Designing a nanobody against a DUF6916 domain

How can a binder grip a surface where greasy side chains lie among acidic residues and polar backbone? Burying the former can pay, while burying the latter without partners is costly. This site belongs to a DUF6916 domain-containing protein from a Saprospiraceae bacterium. All structures and binding effects here are computed predictions, not measurements.

Target sequence: MNIATFQELVGQEFKVTFSEEHEYMLTLAKVLEGNPIPELELEPYTLEFIGDVDSPVYSQGSFVVNHEKLGDMTLFLIPRQPDKNGIYYDCIVS

Starting nanobody: QVQLQESGGGLVQAGGSLRLSCAASGNISDIFFMGWYRQAPGKEREFVASIYLSITTKYADSVKGRFTISRDNAKNTVYLQMNSLKPEDTAVYYCAVVMFNIEDPGQVSFYWGQGTQVTVSS

A model of the two together, with the target as the first chain:
């Protein structure tokens, strides 16, 4: 899945299943280009998701993430320090 | 720094099997990509197989159906099971690891192993 696919979806909500009873909508806030690694033929990029400030913070892990246009994906989400604006998760894609 | 230790190479007859291992040690939190690359004499290093996030695997067309990559997260070790080996698989096999920085996830670090020789006799 390429970076342009996610760039078109900035501002949209994704449903994340943290556990069987804990599904939350996160907003894709940013798509950040990473440093290419031509030796490995990799072009990593980072997705930043933001969740509601009132939501629990989940530990890092692989979770099912759904978007109506993309269907189900398994993404590794890394929580960042929350602030008054929300709970942040970063996802490195390559 | 991160150190990569490859093992499992050797001499094998065509049609045989080998299992390569690559163990990562040192400051190894946050590895998101582990892969195998190979280089035959006089050729460029080429992609063989990778595992992303312990889930998503990718293979070079020349090895699909014969090679399987897997990862043991508890040991920070990646494996390459190589079946139905052919003489054209003869190469030095290198392990590669990419790590992210939790403070700046767009900034990644990347490391090569020292390589392990695989020789497939006809």
């Amino acid at each position: 899945m390429n970076i342009a696919t996610f760039q078109e979806l900035v501002g949209q909500e994704f449903k994340v299943t943290f556990s069987e009873e804990h599904e939350y909508m996160l907003t894709l806030a940013k798509v950040l280009e990473g440093n290419p690694i031509p030796e490995l033929e990799l072009e990593p990029y980072t997705l930043e998701f933001i969740g509601d400030v009132d939501s629990p913070v989940y530990s890092q892990g692989s979770f099912v993430v759904n978007h109506e246009k993309l269907g189900d994906m398994t993404l590794f989400l890394i929580p960042r320090q929350p602030d008054k604006n929300g709970i942040y998760y970063d996802c490195i894609v390559s | 720094q991160v150190q990569l230790q490859e093992s499992g190479g050797g001499l094998v007859q065509a049609g045989g099997s080998l299992r390569l291992s690559c163990a990562a040690s040192g400051n190894i939190s946050d590895i998101f990509f582990m892969g195998w690359y190979r280089q035959a004499p006089g050729k460029e290093r080429e992609f063989v197989a990778s595992i992303y996030l312990s889930i998503t695997t990718k293979y070079a067309d020349s090895v699909k159906g014969r090679f399987t990559i897997s990862r043991d997260n508890a040991k920070n070790t990646v494996y390459l099971q190589m079946n139905s080996l052919k003489p054209e698989d003869t190469a030095v096999y290198y392990c590669a690891v990419v790590m992210f920085n939790i403070e700046d996830p767009g900034q990644v670090s990347f490391y090569w192993g020292q390589g392990t020789q695989v020789t497939v006799s006809s």

Numbering runs sequentially along each chain, not by an antibody scheme. Each step mutates the incumbent, the best nanobody so far. The starting design has no reliably modelled placement on the target.

Q: What does Q107R do in CDR3?

A: Predicted binding is essentially unchanged, so the starting design stays. Neither version docks convincingly, leaving no contacts to interpret.

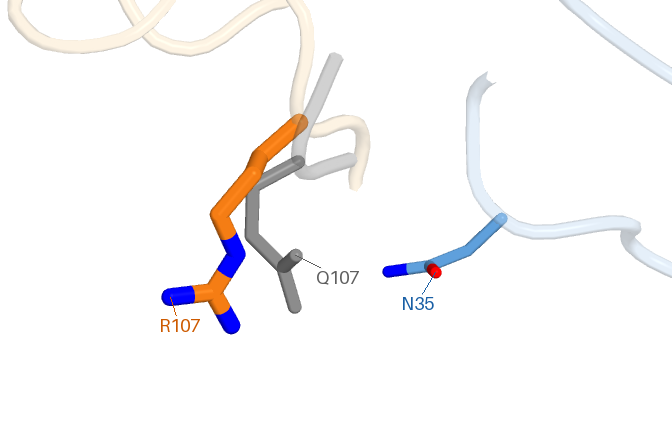
Q107R near target N35, with the old side chain gray, the new one orange and target residues blue. Each close-up shows one of several predicted models, with close polar atoms joined by dashes; the text counts only contacts that most of the models share.

Q: What about G106R, next door?

A: It is predicted to boost binding and becomes the incumbent. The complex now takes a credible shape, with the arginine against target L32. Its long hydrocarbon stem may cover the leucine as glycine cannot.

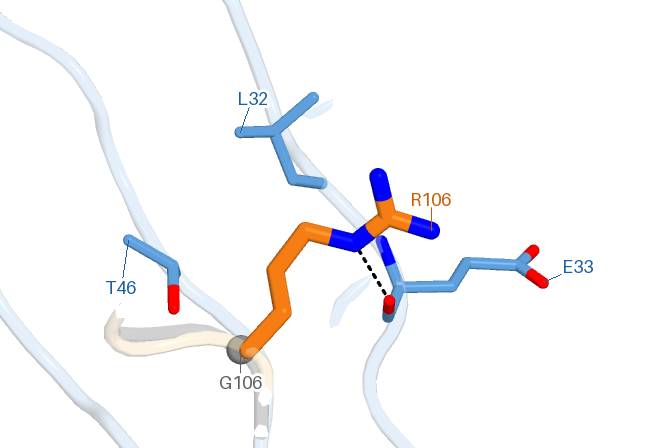
G106R with target L32, E33 and T46.

Q: How does P105M fare in the same loop?

A: Predicted binding holds level, and proline stays. Methionine keeps proline's contacts with target D90 and I92 and adds target I78 and C91. The wider reach brings no evident gain.

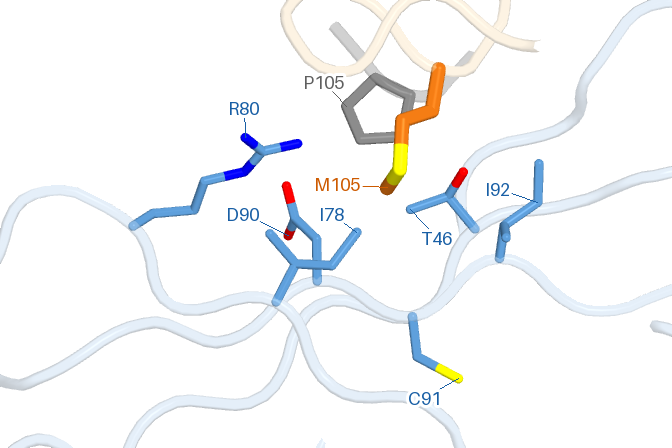
P105M with target I78, D90, C91 and I92.

Q: What follows from L53I in CDR2?

A: The design is predicted to bind far better and takes over. Both isomers lie against target F76. Binder S54 now meets target T74 and the binder's I102 backbone hydrogen-bonds to target R80, while binder P105 loses target D90 and I92. Isoleucine's branching near the backbone may seat the loop better, though the contacts hardly explain so large a gain.

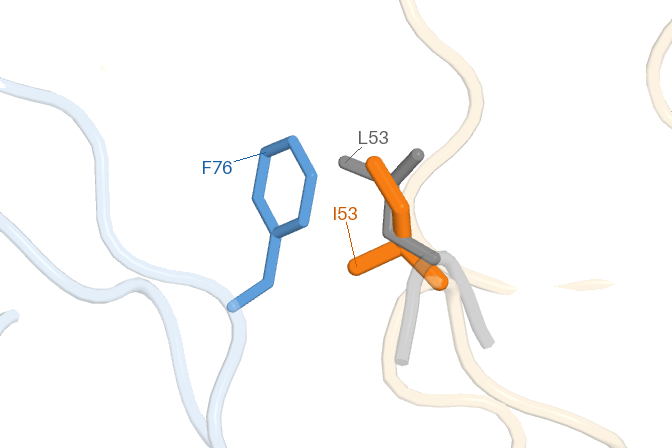
L53I with target F76.

Q: What happens with F110R in CDR3?

A: By the model, it is far less likely to bind and is dropped. The phenylalanine covers target I37, E39 and L40; with arginine, no dependable arrangement emerges. Despite the nearby glutamate, this patch seems to need a hydrophobic ring more than a positive charge.

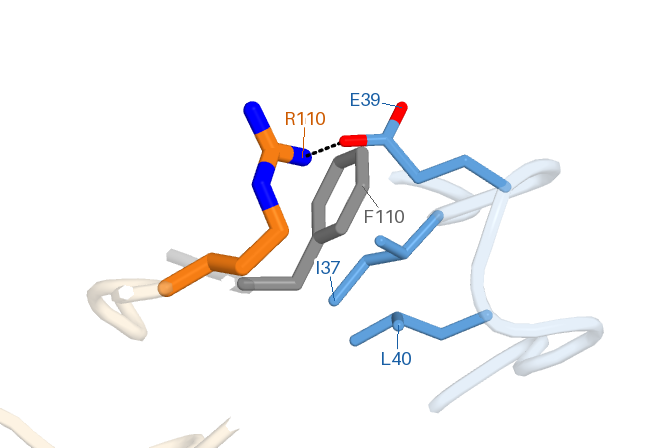
F110R with target I37, E39 and L40.

Q: How do I53Y and S54L act together in CDR2?

A: They are predicted to diminish binding sharply, so the incumbent stands. Tyrosine keeps target F76, reaches target I92 and hydrogen-bonds to its backbone. Leucine forfeits serine's backbone hydrogen bond to target T74 and its contact with target T74 and L75. Binder F32 also loses target V93 and S94. Added bulk may shift the binder, but neither mutation can be singled out.

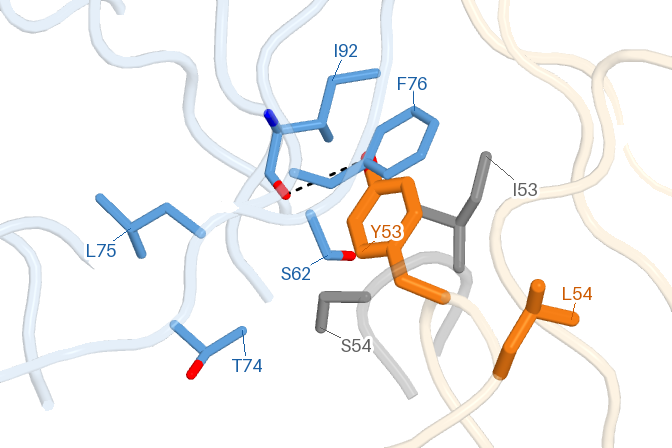
I53Y and S54L with target T74, L75, F76 and I92.

Q: What is the effect of V98Y in CDR3?

A: This variant is predicted to bind much worse and is discarded. Valine rests against target I37, whereas the tyrosine variant finds no trustworthy position. The space probably cannot hold a large ring.

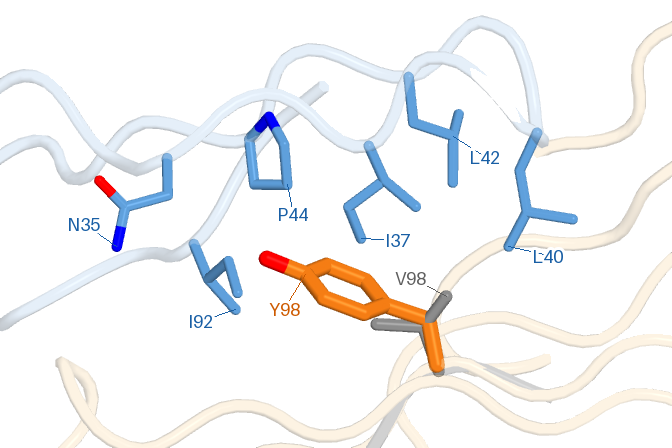
V98Y laid onto the earlier design's pose, with target I37, L40, L42 and P44.

Q: And F33L, in CDR1?

A: It is predicted to diminish binding, so phenylalanine remains. Both residues touch target L42, and binder P105 gains target I92, so the contacts do not explain the loss. Perhaps the broader ring covers L42 better.

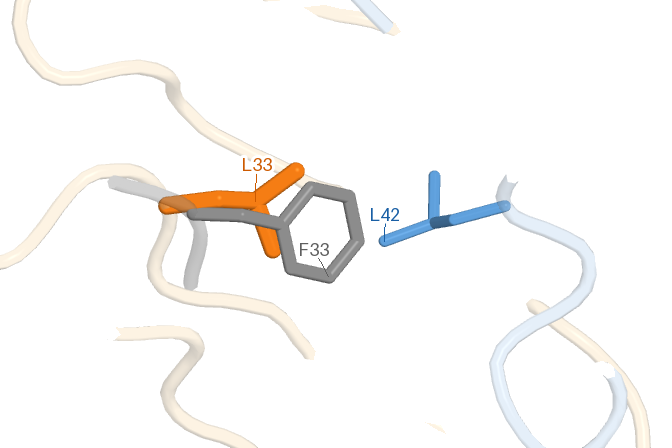
F33L with target L42.

Q: What comes of F32A, its neighbor?

A: The model makes it much less likely to bind, and it is set aside. The ring spans target I92, V93 and S94, while alanine holds no lasting contact. Binder Y52 picks up target I92 and V93, but binder S54 loses its packing with target T74 and L75. A methyl group seems too small for this stretch.

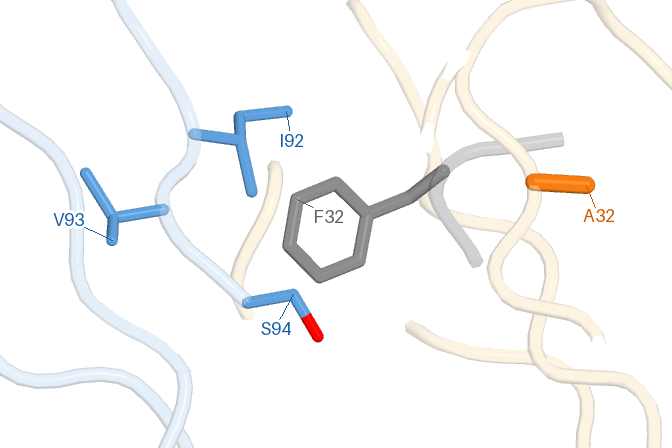
F32A with target I92, V93 and S94.

Q: How does F100L compare in CDR3?

A: It is predicted to bind about as well, and the incumbent stays. Leucine keeps target I92 but loses target I78, as does binder I102. New contacts may compensate: binder P105 reaches target I78, and binder D30 hydrogen-bonds to target Q60.

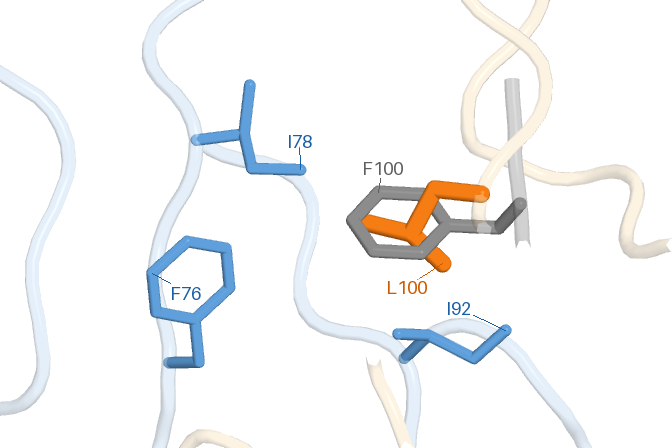
F100L with target F76, I78 and I92.

Q: What if F32Y accompanies F33L in CDR1?

A: The pair is predicted to bind worse and is not kept. Tyrosine retains target I92 and hydrogen-bonds to target I92 and S94, but gives up target V93. Leucine only grazes target L42 and S94. F33L alone is already unfavorable, so tyrosine's own effect is unclear; its hydrogen bonds do not rescue the pair.

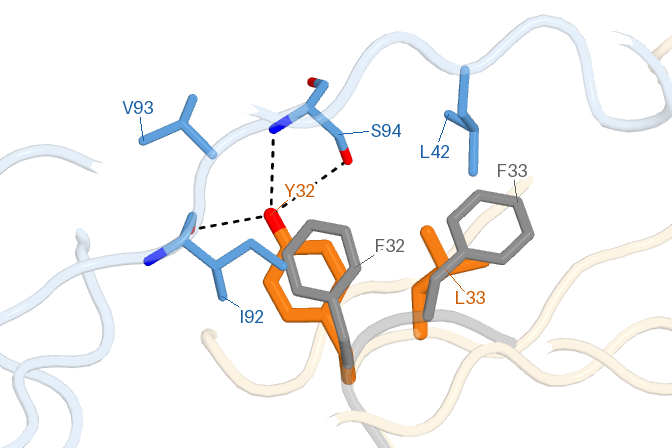
F32Y and F33L with target L42, I92, V93 and S94.

Q: What results from S54Y in CDR2 with F100W in CDR3?

A: Together they are predicted to diminish binding greatly, and both are dropped. Tyrosine trades serine's hold on target T74 and L75 for target F76. Tryptophan touches target I78 and I92, as phenylalanine does, while binder F32 loses target V93 and S94. Either larger ring could be displacing the binder.

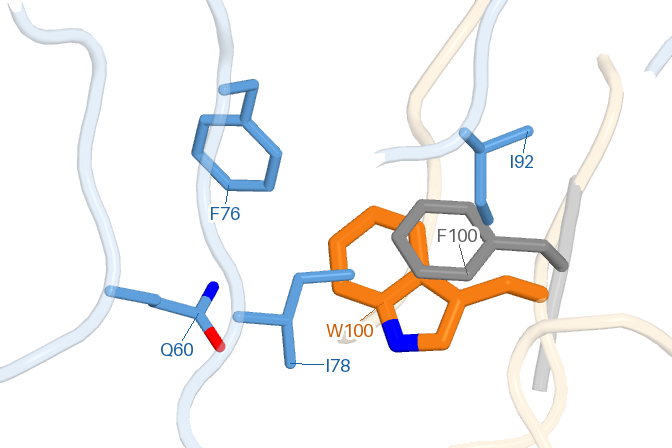
F100W with target Q60, F76, I78 and I92.

Q: What does S54N do by itself?

A: It is less likely to bind, by the model, so serine stays. Asparagine preserves the hydrogen bond to the target's T74 backbone but loses the packing with target T74 and L75. Supplying that bond is apparently not enough; small size may matter too.

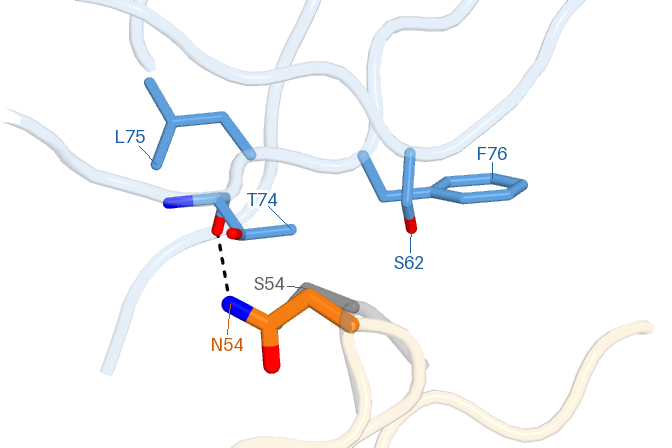
S54N with target T74, L75 and F76.

Q: Where does E103I in CDR3 lead?

A: It is predicted to bind worse and is left behind. Both side chains merely brush target R80, so direct contacts say little. Glutamate may offer longer-range attraction to the arginine, or simply suit an exposed position.

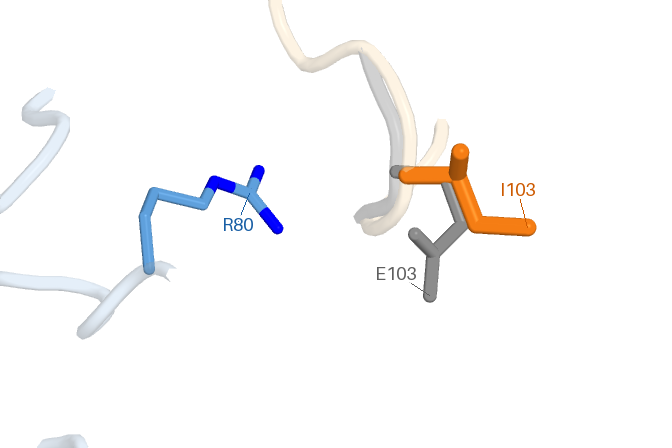
E103I with target R80.

Q: How does S54E turn out in CDR2?

A: The mutation is predicted to diminish binding, leaving the incumbent in place. Glutamate touches target T74 but loses target L75 and the backbone hydrogen bond. Every replacement tried here is larger than serine, which suggests limited room.

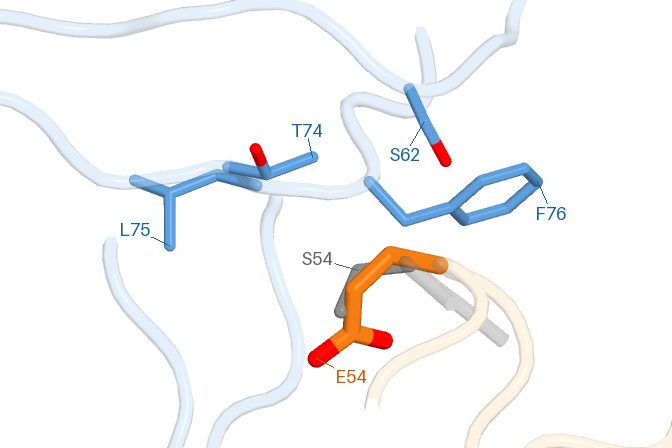
S54E with target T74, L75 and F76.

Q: What do P105V and V108L do together in CDR3?

A: They are predicted to boost binding, and both enter the incumbent. Proline only skims the target, whereas valine settles against target I78, D90 and I92. At 108, leucine replaces faint contact with target I37 and I92 with firm contact at target P44. Fuller hydrophobic packing plausibly outweighs the loss of binder S54's packing and binder I102's hydrogen bond to target R80, though the credit cannot be divided.

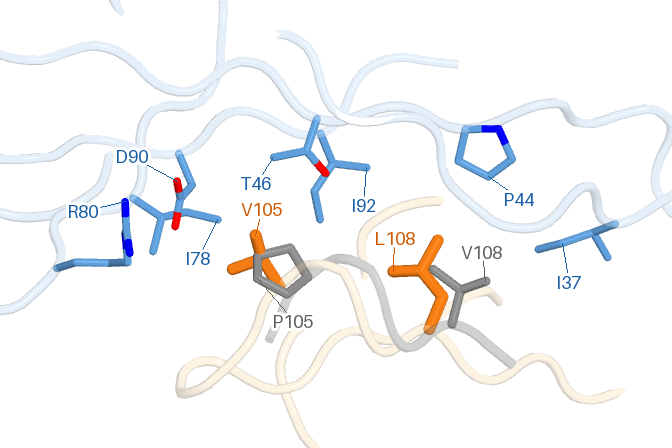
P105V and V108L with target P44, I78, D90 and I92.

Q: What about I53N in CDR2 with R106N in CDR3?

A: This design is predicted to bind far worse and is not adopted. Binder N53 keeps target F76 and hydrogen-bonds to the target's I92 backbone. Binder N106 exchanges contact with target L32 for a hydrogen bond to target T46. Short amides probably cover greasy residues poorly, but each mutation's share is unknown.

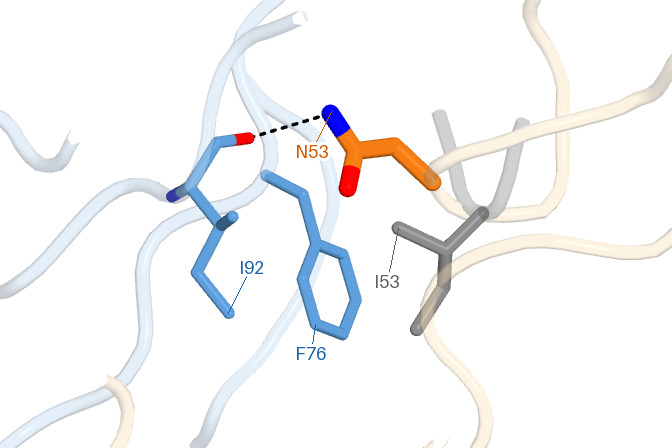
I53N with target F76 and I92.

The best design carries L53I, P105V, G106R and V108L. It has a confidently modelled interface and is predicted to bind far better than the start.

Final sequence: QVQLQESGGGLVQAGGSLRLSCAASGNISDIFFMGWYRQAPGKEREFVASIYISITTKYADSVKGRFTISRDNAKNTVYLQMNSLKPEDTAVYYCAVVMFNIEDVRQLSFYWGQGTQVTVSS

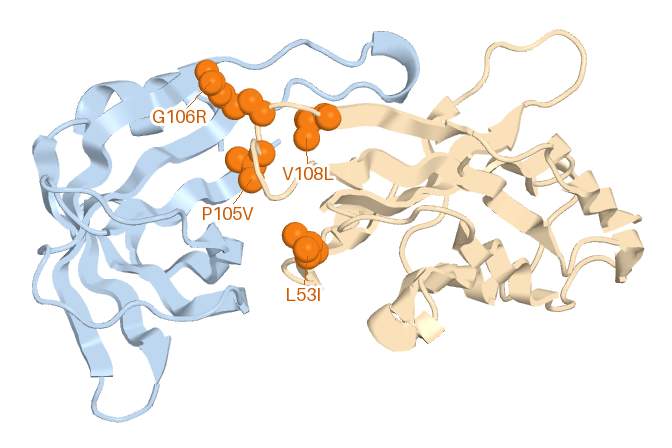
The final complex, with the target pale blue, the binder pale orange and side chains that differ from the start as orange spheres.

For this target, the predictions favor close hydrophobic coverage. On the target's strands, binder I53 meets F76, binder F100, I102 and V105 share I78, and binder F32, F100 and V105 cover I92. Position 32 favors a ring over alanine, while 100 tolerates leucine. Around target I37, E39 and L40, the predictions favor aromatic F110 and compact V98, joined by framework Y37 and W112, which were never varied. Binder F33 covers target L42, binder L108 reaches target P44, and the long R106 lies against target L32. Small serine suits position 54, and glutamate is preferred to isoleucine at 103.

The predictions argue against enlarging binder positions 54 or 98, shrinking 32 or 33, putting arginine at 110, and trading hydrophobic contact for extra hydrogen bonds.